# Editing a minibinder against a LuxR family regulator

The target is a LuxR family transcriptional regulator from Alphaproteobacteria.

Target sequence: MAEHNALPEAWIEHYTQQGLMVHDPVMRWLYAHSGACRWSAMGLPDPRGVMALAEGHGLRFGVAIACAPSSAAGQRSFASFAREDREFTEDEIAVLAAKLQRLHEATAPPTNLTRAELEALRMVRDGMLLKEIAARLGVSEGAVKQRLRNAKAKLGAKTGSQAVSVAVRYGLI

Starting binder: SKLFEEILEFFIDLLEKFGPGLKFEVGLPGNERAKKKFDFIGNMFKMSDKIEKTKDKKERKKLIKEFKEYVKKNTKYFKEN

Here is the predicted structure of the unmutated complex.
Amino acid sequence: MAEHNALPEAWIEHYTQQGLMVHDPVMRWLYAHSGACRWSAMGLPDPRGVMALAEGHGLRFGVAIACAPSSAAGQRSFASFAREDREFTEDEIAVLAAKLQRLHEATAPPTNLTRAELEALRMVRDGMLLKEIAARLGVSEGAVKQRLRNAKAKLGAKTGSQAVSVAVRYGLI
Amino acid sequence: SKLFEEILEFFIDLLEKFGPGLKFEVGLPGNERAKKKFDFIGNMFKMSDKIEKTKDKKERKKLIKEFKEYVKKNTKYFKEN
């Protein structure tokens, strides 16, 4: 997950030190839904008072937005936007949702990796050497190298280790 | 690259539509290149906000110089990748 945060530093510090993520109704909503919802409309319990604490840091009004995966192998995208002065309007929410959707589509995992390429990546993940992979798959070492080169290119990775890390993060292996 | 341009446009549009005070968190599908682009652009906007909030002229000039160095060092790399 590639995350970016423009929240108050004091809030981030408190949130992290107190482990609030597992009690945060906004995060609970984001993991369970797609679309947009004002924080005031989520209807989720807040037994630890996370929202009241957030309000004390200027995070009074907000909207949670989540995008469904682009494919069965894809990952979700999410955002939460906050302001102190007023609720977001429907037009503002639509703008934010559209921008998140565009970012989501631009970072969507590649869908063109072949079954053979994914098999090779899994074997590298599991610590197998090229010779072992070739033997297991019944192909030459050159064929394994070509599958891994193609997979690296499709994933935008420079090394086999990086390609494995990216593929795991996308849920492809 | 298309991804770099979309991230840049995202930050510009947020600033223009909602101002520098909008608080947010965004999580996208894992991609090391996307994270580096996001961090670079986000940090550019953070540095710009600090410059706007700095009233001392001498300190402000120092921050502007640091900002220009940061952008120069990183922009060519990210436009090509």

All structures and effects on binding described here are computer predictions, not measurements.

## Trial 1: G27F + F38Y

Binder G27, in the strand, forms a backbone hydrogen bond with target F78, while F38, in the second helix, touches target H4 and L103. What happens when both grow?

The pair comes out ahead in the prediction and becomes the template, the best design so far and the basis for further edits. F27 adds contact with target M1, E3, M27 and F78. Y38 lies against target M1, Y31 and F78 and hydrogen-bonds to R76. Both plausibly contribute, but neither is tested alone.

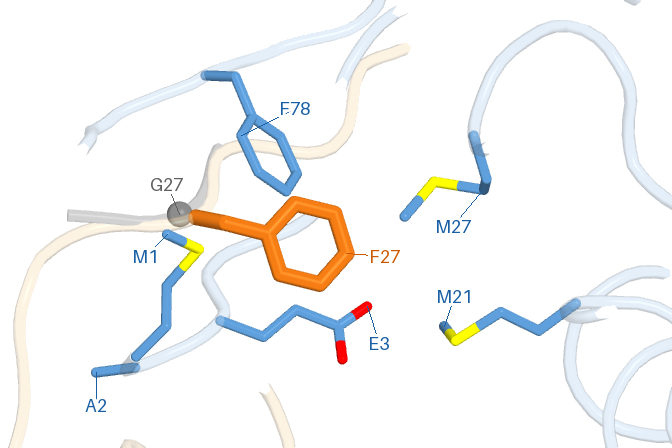
G27F near target M1, E3, M27 and F78, with the old side chain gray, the new one orange and target residues blue. The close-ups each come from a single predicted structure, whose polar contacts are dashed; the text counts only contacts that most of the models share.

## Trial 2: I7N + F27N

Binder I7, in the first helix, touches target H4 and L103, and F27 covers target M1, E3, M27 and F78. Can asparagine replace both?

This design ranks lower and is dropped. N7 loses target L103, and N27 loses target E3 and M27. Small polar groups probably cover these largely nonpolar surfaces less well.

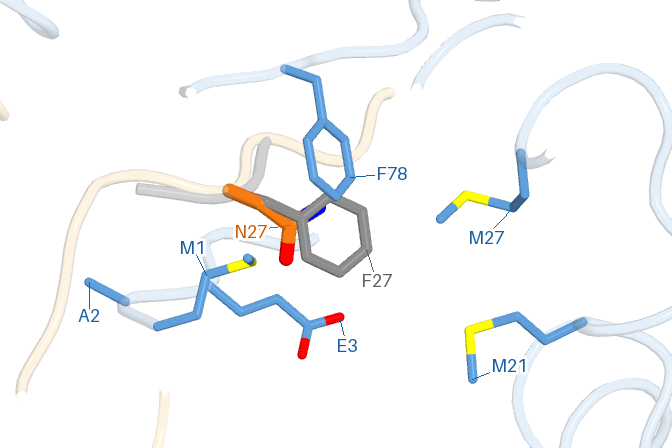
F27N with target M1, E3, M27 and F78.

## Trial 3: F24V

Binder F24, in the strand, touches target N5, A6 and F81. Does its ring matter?

The edit is predicted to be harmless, and the template stays. Valine keeps the backbone bond to target A6 and the contact with F81, which may be all this position needs.

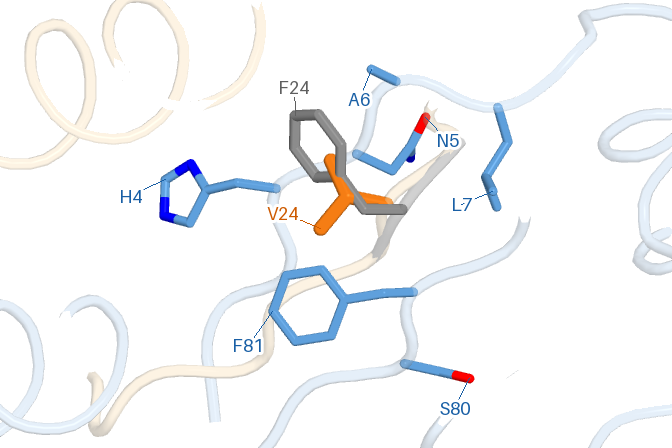
F24V with target N5, A6 and F81.

## Trial 4: P29S

Binder P29, in the loop after the strand, rests against target Q75, R76 and T107. How does serine fare?

It comes out behind in the prediction and is discarded. S29 gains hydrogen bonds involving the backbone with target S77 and T107, while binder F27 and L28 lose contacts. Those neighboring losses may matter, but the cause is unclear.

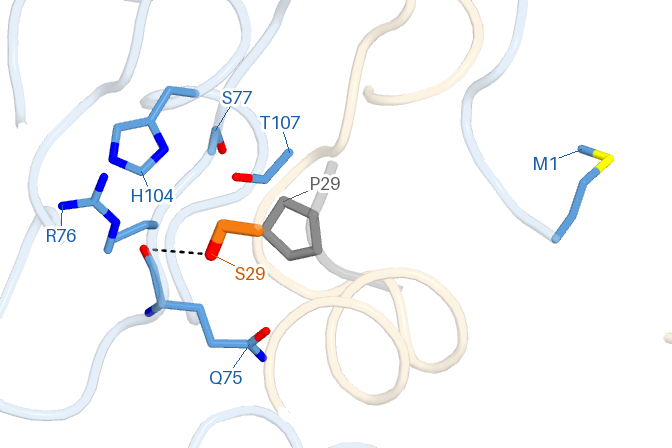
P29S with target Q75, R76, S77 and T107.

## Trial 5: M44Q

Binder M44, in the second helix, touches target V22. What does a polar side chain of similar length do?

M44Q is predicted to be helpful and joins the template. Glutamine still touches target V22, and binder Y38 gains a hydrogen bond with target Y31. The contacts at position 44 do not explain the gain.

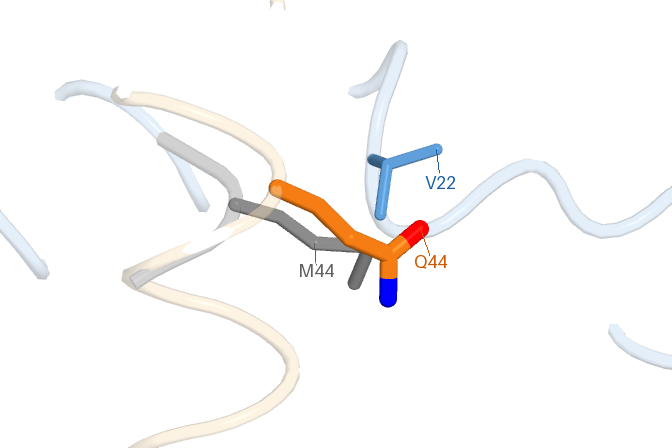
M44Q with target V22.

## Trial 6: V26H + P29T

Binder V26 pairs with the backbone of target H4 and touches A79, while P29 meets target Q75, R76, S77 and T107. What follows from making both more polar?

The design ranks far lower and is dropped. H26 adds contact with target H4, and T29 hydrogen-bonds to R76 but loses its other partners. Histidine may crowd the strand, or the loop may sit less well.

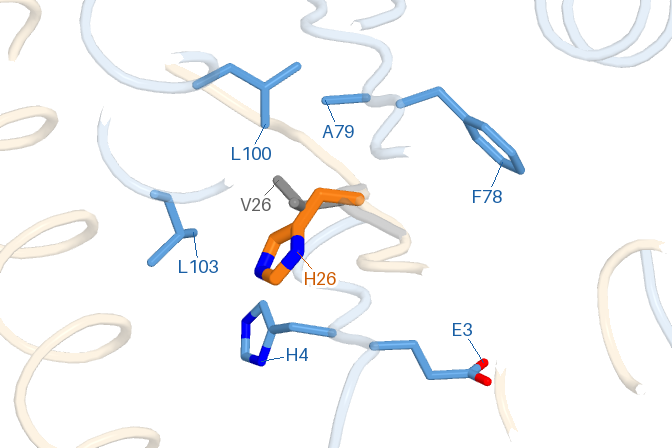
V26H with target H4 and A79.

## Trial 7: L28M + N31P

In the binder's loop, L28 touches target H4, L103 and T107, and N31 touches target R169. How do methionine and proline compare?

Together they are predicted to be harmful, so the template stands. M28 loses target H4 and T107, while P31 still meets R169. Branched leucine may fit better, though proline could also strain the loop.

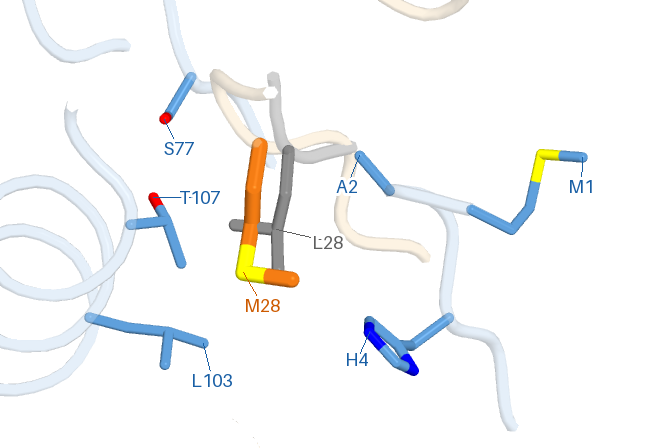
L28M with target H4, L103 and T107.

## Trial 8: K23I + N31D

Binder K23, in the strand, touches target P8, L59 and A82, and N31 meets target R169. What if one loses a charge and the other gains one?

The ranking hardly moves, and neither edit is kept. I23 trades target P8 for L7 and retains the backbone bond to A82, suggesting that lysine's charge is dispensable. D31 only grazes target R169, despite their opposite charges.

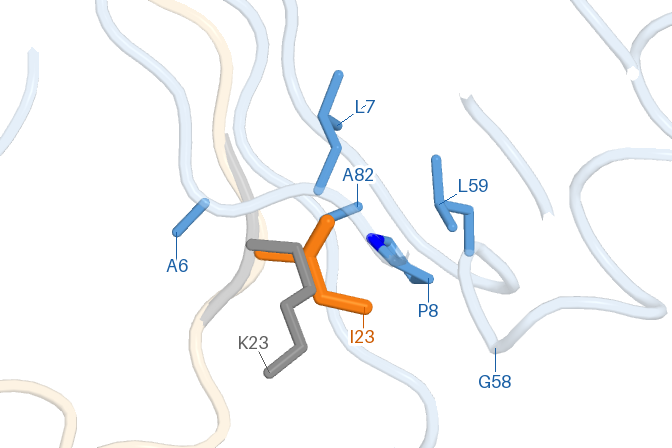
K23I with target L7, P8, L59 and A82.

## Trial 9: A34L

Binder A34, in the second helix, touches target M1 and bonds to its backbone. What does a larger side chain change?

Leucine ranks lower and is set aside. It meets target A2 and E3 but loses M1, so its bulk probably displaces the start of the target chain.

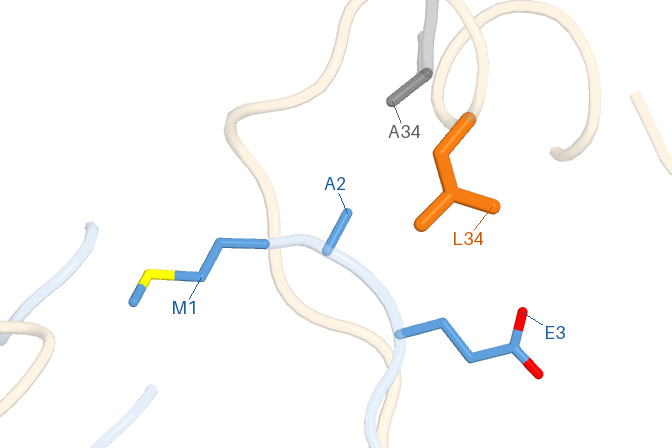
A34L with target M1, A2 and E3.

## Trial 10: E25K

Binder E25, in the strand, touches target L7 and sits near the like charges of target E3 and D24. What does reversing its charge do?

The prediction is about level, leaving the template unchanged. K25 forms a salt bridge with target E3 and keeps the backbone bond to S80. Charge alone seems to count for little here.

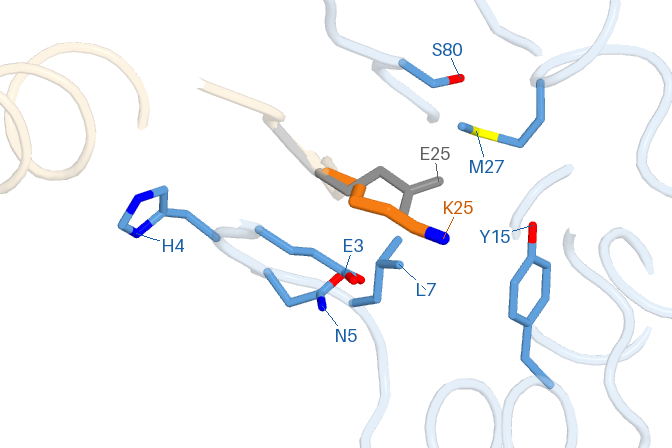
E25K with target E3, L7 and S80.

## Trial 11: K23Q + F45Q

Binder K23 touches target P8, L59 and A82, while F45, in the second helix, spans target V22, M27, R28 and Y31. Can glutamine serve at both?

The pair comes out far behind in the prediction and is dropped. Q23 keeps most of its partners, but Q45 merely brushes target R28 and Y31. Losing the ring is the likelier cause, though it is not tested alone.

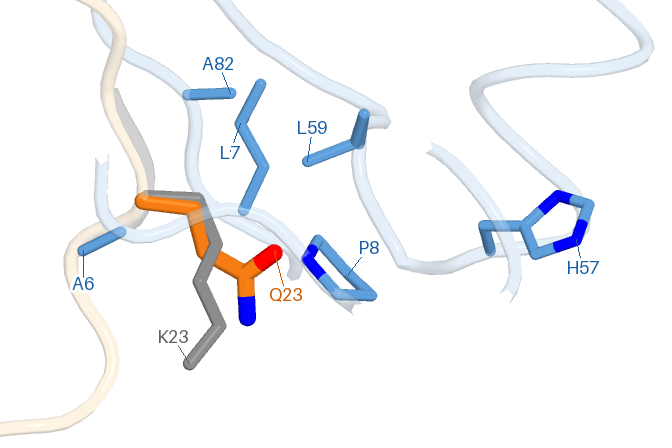
K23Q with target P8, L59 and A82.

## Trial 12: E25Y

Binder E25 still touches target L7, near acidic E3 and D24. How does an aromatic side chain fare?

Tyrosine ranks far higher and enters the template. It lies across target E3, N5, L7 and F78 and hydrogen-bonds to E3, while binder F24 gains a backbone bond to target L7. Since lysine also removed the repulsion without benefit, broader contact is the likely explanation.

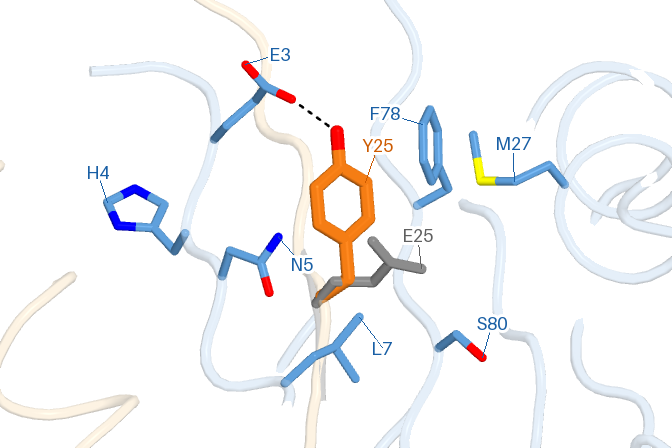
E25Y with target E3, N5, L7 and F78.

## Trial 13: F10L + N31D

Binder F10, in the first helix, touches target K99 and L103, and N31 meets target R169. What do leucine and aspartate change?

The combination is predicted to be harmful and is discarded. L10 keeps both partners, but binder L14 loses target F81, and D31 makes only faint contacts. N31D was tolerated in trial 8, which hints at F10L as the cause without isolating it.

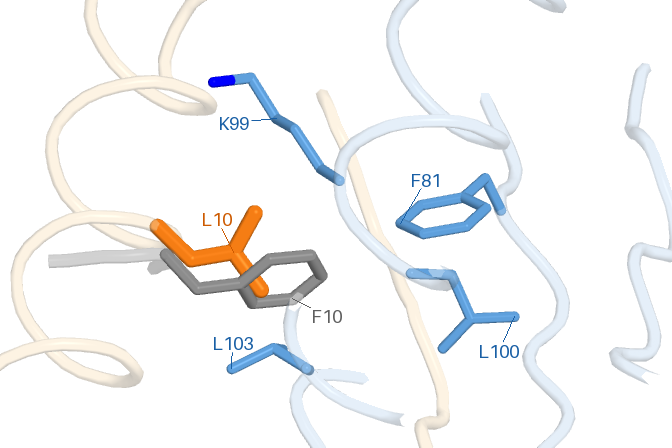
F10L with target F81, K99 and L103.

## Trial 14: P29G

Binder P29 now touches target Q75, S77, T107 and A108. What happens with no side chain?

Glycine ranks about the same, and the template keeps proline. G29 uses its backbone to hydrogen-bond with target R76, S77 and T107. Proline's ring is apparently not essential, and glycine may reach a loop shape that suits serine and threonine less well.

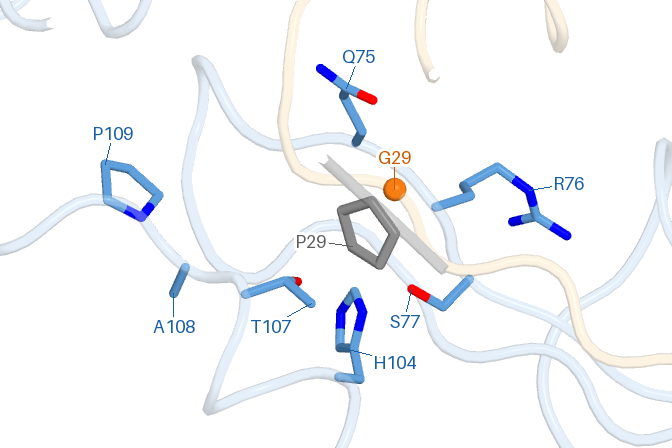
P29G with target R76, S77 and T107.

## Trial 15: G30Q + Y38H

The backbone of binder G30, in the loop, hydrogen-bonds to target Q75. Y38 touches target Y31, R76 and F78, with hydrogen bonds to the first two. How do glutamine and histidine compare?

They come out far behind in the prediction and are dropped. Q30 bonds to target M1 instead, and H38 keeps its neighbors but loses both hydrogen bonds. Either the shorter ring or the loss of glycine's flexibility could be responsible.

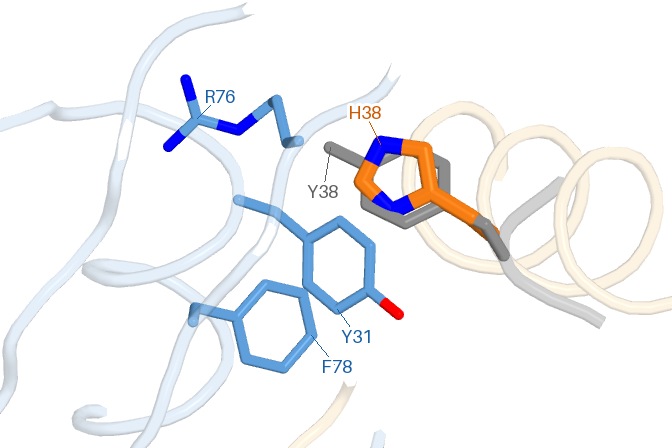
Y38H with target Y31, R76 and F78.

## Trial 16: L22M

Binder L22, just before the strand, touches target F81 and F88. Does the shape of this side chain matter?

The swap is predicted to be harmless but is not carried forward. Methionine meets the same rings, so either nonpolar side chain seems adequate.

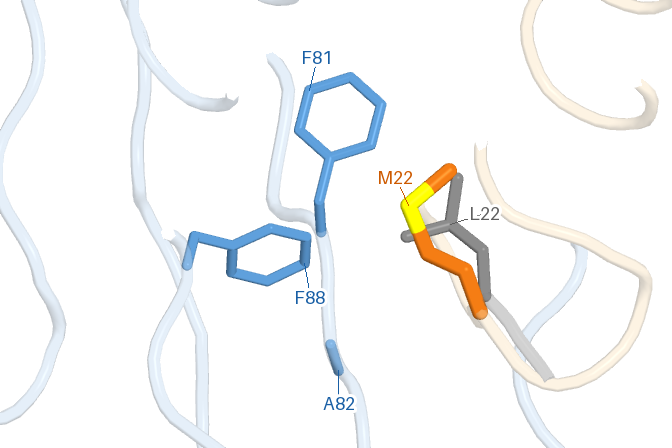
L22M with target F81 and F88.

## Trial 17: I41S

Binder I41, in the second helix, sits against target M21 and Y31. What does a small polar residue do here?

Serine ranks lower, and the template stands. It still reaches both partners but probably buries less nonpolar surface, and binder P29 and G30 also lose contacts.

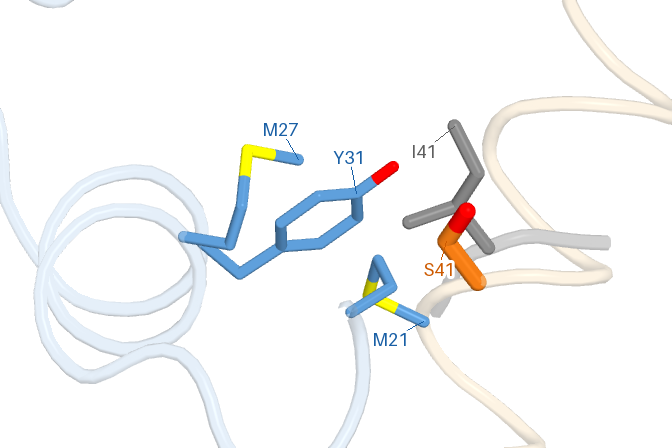
I41S with target M21 and Y31.

## The final design

The best design carries E25Y + G27F + F38Y + M44Q. It ranks far higher than the start, with a confidently predicted interface.

Final binder: SKLFEEILEFFIDLLEKFGPGLKFYVFLPGNERAKKKYDFIGNQFKMSDKIEKTKDKKERKKLIKEFKEYVKKNTKYFKEN

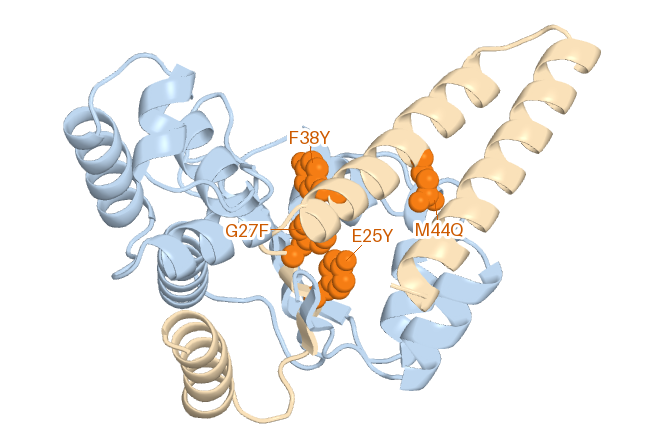
The final complex, with the target pale blue, the binder pale orange and side chains that differ from the start as orange spheres.

## What this target wants

The predictions favor a binder whose residues 23 to 28 form backbone bonds with target A2, H4, A6 and L7 on one side and F78, S80 and A82 on the other. Tyrosine at binder position 25 gives the clearest gain. F27 and Y38, favored as a pair, add rings beside target F78.

On the binder's second helix, the predictions favor small A34, polar Q44, and bulky nonpolar I41 and probably F45 against target M21, V22, M27 and Y31. Elsewhere, binder F10 and L28 against target L103, and F18 and L22 against target F88, supply nonpolar contact. Binder positions 22 and 24 accept other nonpolar residues, and position 29 takes proline or glycine.

The predictions argue against bulk at binder position 34 and serine at 29 or 41. Less certainly, because the edits came in pairs, they argue against replacing I7, V26, F27, G30, Y38 or F45 with the polar residues tried. An added salt bridge or hydrogen bond does not by itself ensure better predicted binding.